User: The target is a BACON domain-containing protein from Chitinophaga: MKLLRNYSLLALLFSLVFIGCSKDDDPKPSSSSHKVYFKAIASTGSEISVAVYGYDSKTTTASSLTGTTWTSPEIDVPAGTNAALAVVSATGANASSTLKLQVYVDGEMKDEGTSSGQVLSASVSYEF
The starting binder is a nanobody: QVQLQESGGGLVQPGGSLRLSCAASGRTFSLFGMGWFRQAPGKGREFVASISPDGDETDYTDSVKGRFTISRDNAKNTMYLQMNNLKPEDTATYYCARNVLYSVTRNDGYYQHWGQGTQVTVSS
Where do they meet?

Reply: Mostly on the target's strands, around Leu85, Val87 and Ser123 to Glu127, with Asp56 and Asn82 in nearby loops. The nanobody, numbered sequentially, uses CDR1 and CDR3. All structures and binding effects here are computed predictions and may be mistaken.

User: What happens in the first trial, binder Pro53 to Ala?

Reply: Predicted affinity is much higher, and this becomes the working design. Neither residue makes steady contact from this CDR2 position. Elsewhere, binder Leu101 gains packing against target Val52, while binder Gln112 loses its hold on target Ser123. Removing proline's rigid ring may let the loops settle differently, but the contacts don't establish that.

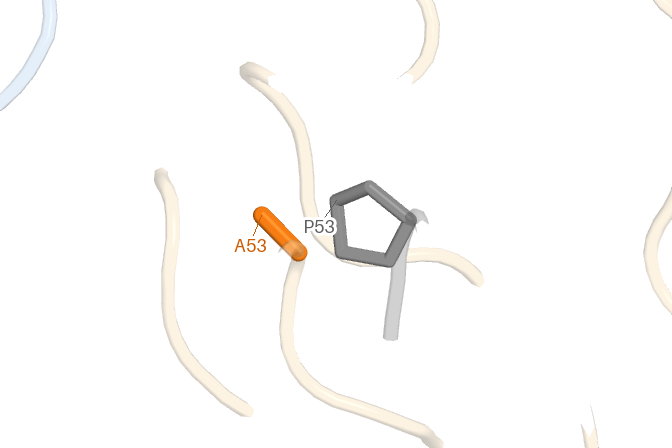
Binder Pro53 to Ala, with the old side chain gray and the new one orange; target residues, blue in the close-ups, are too distant to appear here. Here and below, any dashes link polar atoms that lie close in one sampled model; the text counts only contacts that most of the models share.

User: And Tyr102 to Pro, in CDR3?

Reply: That variant is predicted to bind more weakly, so Tyr102 stays. Neither side chain touches the target consistently at this stage, so the contacts offer no explanation. Proline might restrict the loop's shape.

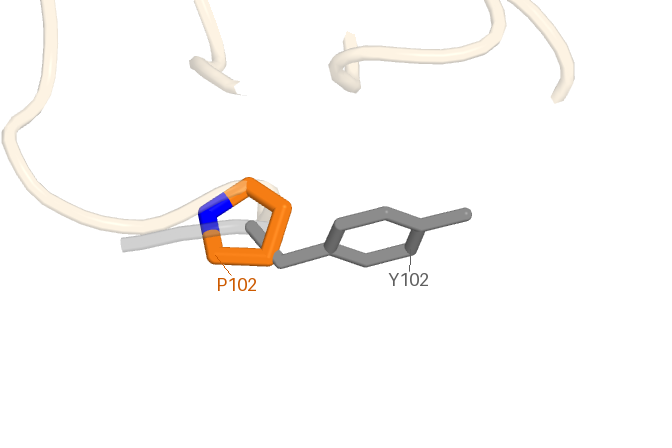
Binder Tyr102 to Pro, with no target residue close enough to show.

User: How does Val100 to Tyr fare?

Reply: Predicted affinity is far lower, and the change is dropped. Val100, in CDR3, rests against target Ser123. With tyrosine, no reliable binding arrangement emerges, perhaps because the ring is too bulky to sit against the strands.

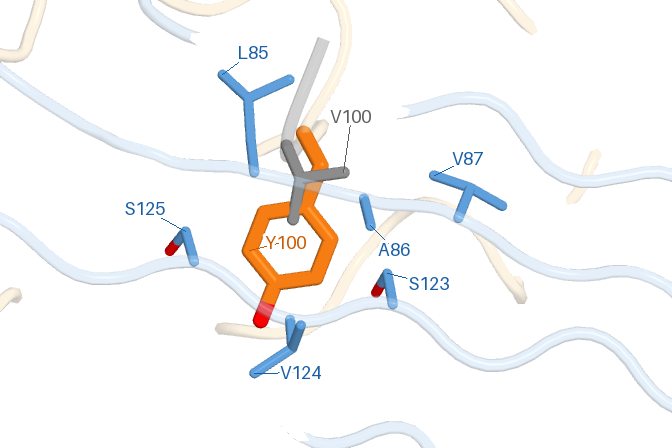
Binder Val100 to Tyr, overlaid on the earlier pose, near target Leu85, Val87 and Ser123.

User: What about Gly109 to Asn, in the same loop?

Reply: It is predicted to bind much more weakly, so glycine remains. Gly109 hydrogen-bonds through its backbone to target Ser123, whereas the variant's placement is uncertain. A side chain could crowd that close approach or disfavor the backbone shape it needs.

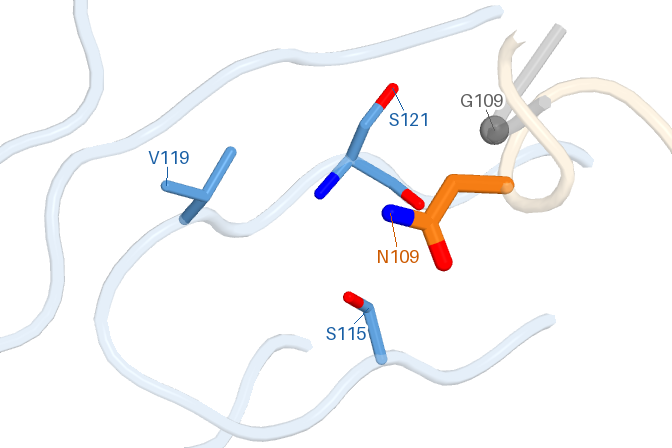
Binder Gly109 to Asn, with target Ser115, Val119 and Ser121.

User: Over in CDR1, what does Thr28 to Lys do?

Reply: Predicted affinity is much lower, and Thr28 is kept. Threonine packs against target Glu127 and hydrogen-bonds to it. Lysine keeps the packing but bonds instead to the backbone of target Asn82 and Phe128. The binder shifts, bringing its Phe32 against target Ala83 but pulling its Leu101 off target Val52 and Val87. Placing a positive charge near a glutamate doesn't guarantee a salt bridge.

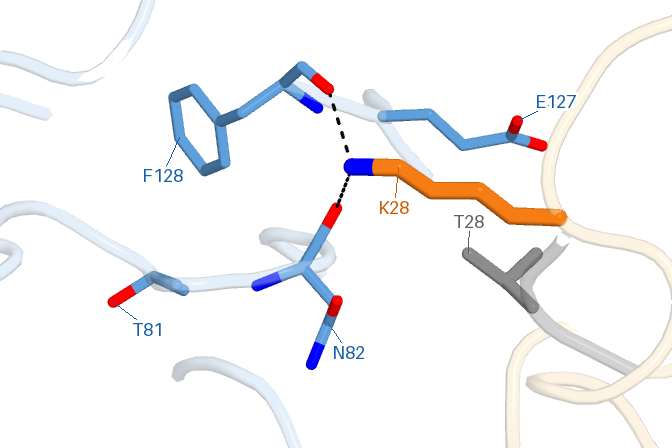
Binder Thr28 to Lys, with target Asn82, Glu127 and Phe128.

User: And Val100 to Leu?

Reply: This too is predicted to bind far more weakly and is discarded. Valine's contact with target Ser123 gives way to a complex that can't be placed reliably. Leucine is similarly hydrophobic but longer, so together with tyrosine it suggests that space here is tight.

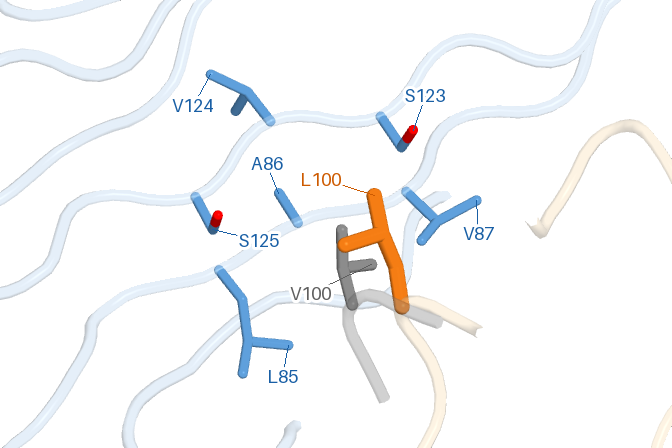
Binder Val100 to Leu, with target Leu85, Val87 and Ser123.

User: What comes of Arg98 to Gln?

Reply: Predicted affinity is far lower, so the arginine stays. From the base of CDR3, Arg98 forms a salt bridge with target Glu127. Glutamine is shorter and neutral, and the variant finds no dependable pose. The charge pair probably anchors the binder.

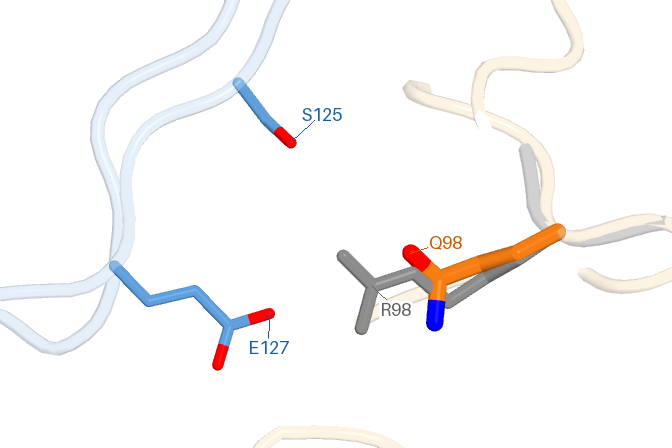
Binder Arg98 to Gln, overlaid on the earlier pose, with target Ser125 and Glu127.

User: How about Phe32 to Ala, in CDR1?

Reply: The variant is predicted to bind much more weakly and isn't kept. Phe32 only grazes target Ala83, Leu85 and Glu127, and alanine makes no lasting contact. Yet the binder moves, and its Arg98 loses the salt bridge to target Glu127. The ring may support the surrounding interface more than its light contacts suggest.

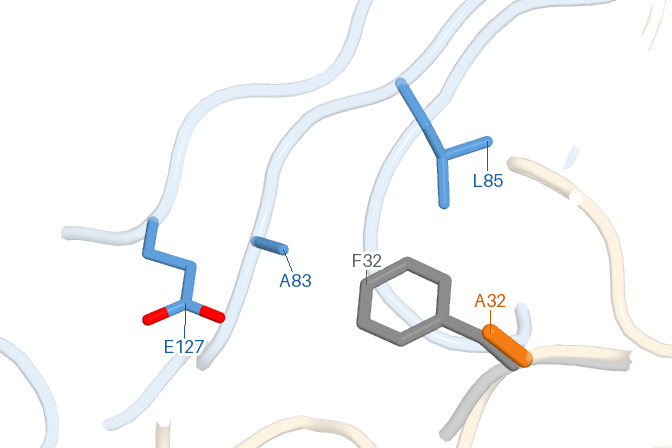
Binder Phe32 to Ala, with target Ala83, Leu85 and Glu127.

User: And its neighbor, Leu31 to Asn?

Reply: Predicted affinity is higher, and Asn31 joins the working design. Leucine simply packs against target Asn82. Asparagine preserves that contact and adds hydrogen bonds to target Asp56 and Asn82. An amide of similar size appears to suit these polar loops better than a hydrocarbon.

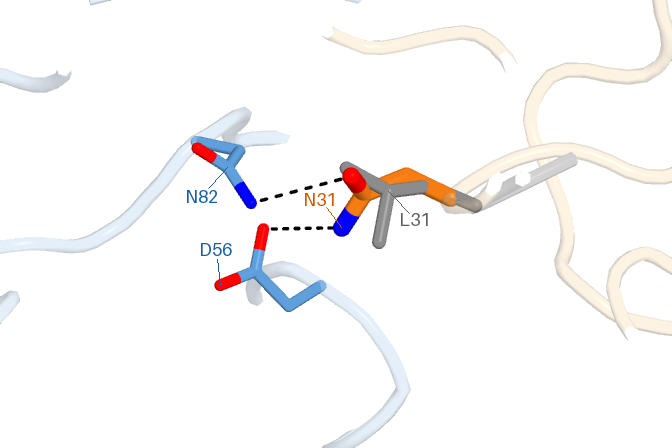
Binder Leu31 to Asn, with target Asp56 and Asn82.

User: What does Tyr110 to Trp do in CDR3?

Reply: It is predicted to bind more weakly, so Tyr110 remains. Both rings lie against target Val87. Tryptophan adds a hydrogen bond to target Ser121, and binder Val100 gains packing with target Leu85, Val87 and Val124. Those gains don't explain the outcome: extra contacts need not mean a better fit.

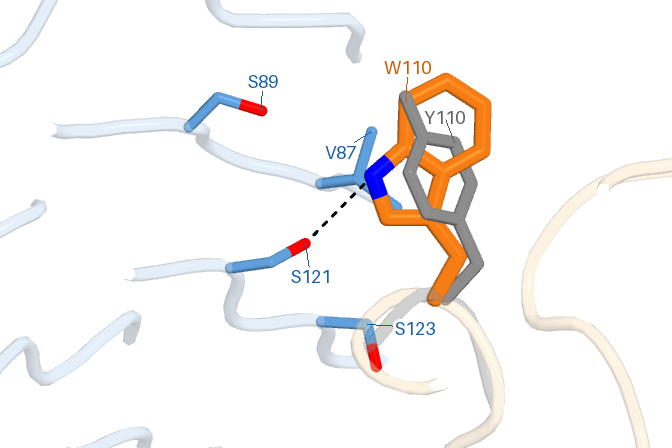
Binder Tyr110 to Trp, with target Val87, Ser89, Ser121 and Ser123.

User: And Gly109 to Val?

Reply: Predicted affinity is much lower, and the change is set aside. Where glycine's backbone bonds to target Ser123, valine leaves no convincing pose. Since polar asparagine behaves similarly, size or backbone geometry seems a likelier cause than polarity.

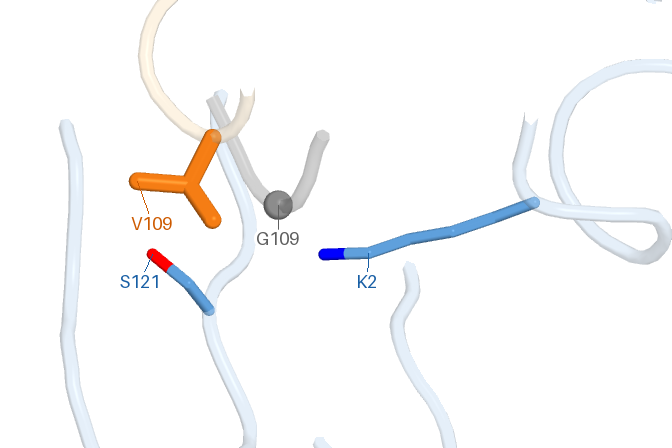
Binder Gly109 to Val, with target Lys2 and Ser121.

User: What about binder Arg27 to Trp, in CDR1?

Reply: The design is predicted to bind more weakly, so Arg27 stays. Arginine lies along the target's Pro27, Lys28 and Pro29, hydrogen-bonding to target Asn82 and the backbone of target Lys28 and Phe128. Tryptophan merely brushes target Glu127. As the binder shifts, its Thr28 and Asn31 trade contacts with target Asn82 for new bonds to Glu127, and its Phe32 meets target Ser125. These apparently don't replace arginine's polar network.

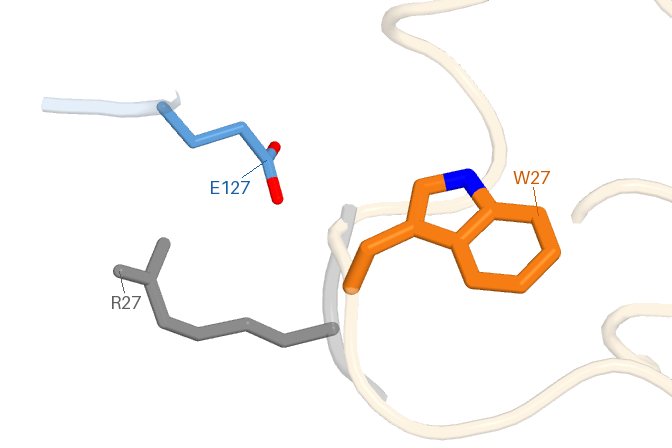
Binder Arg27 to Trp, with the old binder overlaid on the new pose, near target Glu127.

User: And binder Arg27 to Pro?

Reply: Predicted affinity is far lower, and the working design is unchanged. Proline keeps none of arginine's contacts. The binder moves, its Thr28 and Asn31 lose interactions with target Asn82, and its Leu101 leaves target Val87. Both replacements lack arginine's flexible reach and multiple hydrogen-bond donors, and proline may also distort the loop.

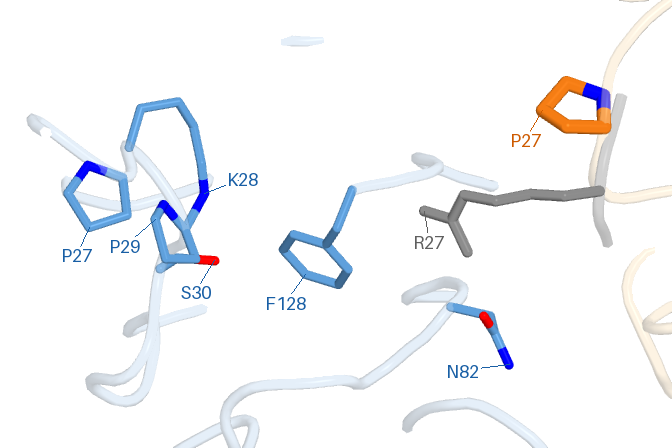
Binder Arg27 to Pro, with target Pro27, Lys28, Pro29, Asn82 and Phe128.

User: What happens with Asn99 to Gly and Ser103 to Thr together?

Reply: The pair is predicted to bind more tightly, and both enter the working design. Neither CDR3 position contacts the target steadily, before or after. However, binder Asn107 gains a hydrogen bond to target Ser121, while binder Tyr110 packs against that serine and bonds to target Ser89. Binder Gln112 gives up bonds to target Asp111 and the Ser125 backbone. The loop may be settling differently, though neither change can be credited alone.

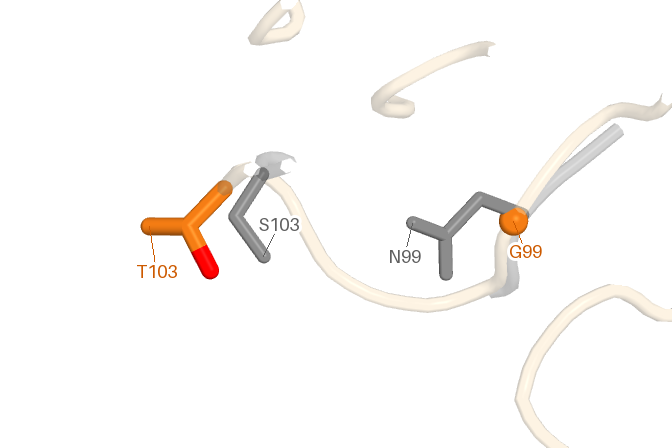
Binder Asn99 to Gly and Ser103 to Thr, with no target residue near enough to show.

User: And Gly109 to Ala?

Reply: Predicted affinity is much lower, so glycine is retained. Even an added methyl group leaves the pose uncertain, where glycine has its backbone bond to target Ser123. All three substitutions suggest that this position needs glycine's small size or backbone freedom.

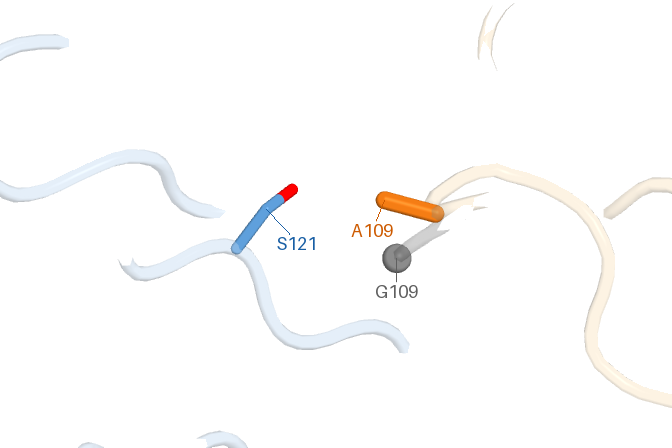
Binder Gly109 to Ala, with target Ser121.

User: Which design comes out best overall?

Reply: The one carrying Leu31 to Asn, Pro53 to Ala, Asn99 to Gly and Ser103 to Thr. It is predicted to bind much more tightly than the starting nanobody, with a confidently modelled interface.
Its sequence is: QVQLQESGGGLVQPGGSLRLSCAASGRTFSNFGMGWFRQAPGKGREFVASISADGDETDYTDSVKGRFTISRDNAKNTMYLQMNNLKPEDTATYYCARGVLYTVTRNDGYYQHWGQGTQVTVSS

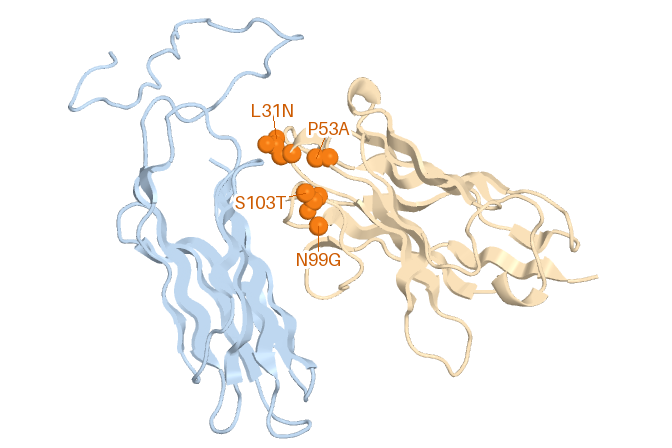
The final complex, with the target pale blue, the binder pale orange and the side chains that differ from the start as orange spheres.

User: So what does this target want from a binder?

Reply: Around target Asp56, Asn82, Glu127 and Phe128, the predictions favor well-placed polar groups. Binder Arg98 supplies the salt bridge, while Arg27, Thr28 and Asn31 supply hydrogen bonds, with the ring of Phe32 alongside on target Ala83.

Across the strands, they favor a close fit: compact, hydrophobic Val100 against target Val87 and Ser123, Leu101 against target Val52 and Val87, and Gly109 bonding through its backbone to target Ser123. Binder Tyr110 combines packing with a hydrogen bond to target Ser89, and Asn107 and Gln112 bond to target Ser121 and Ser125. Away from direct contact, they favor Ala53 and the Gly99 and Thr103 pair.

They disfavor any side chain tried at binder position 109, larger ones at 28, 100 and 110, proline at 27, 53 or 102, and giving up either arginine or the ring at 32.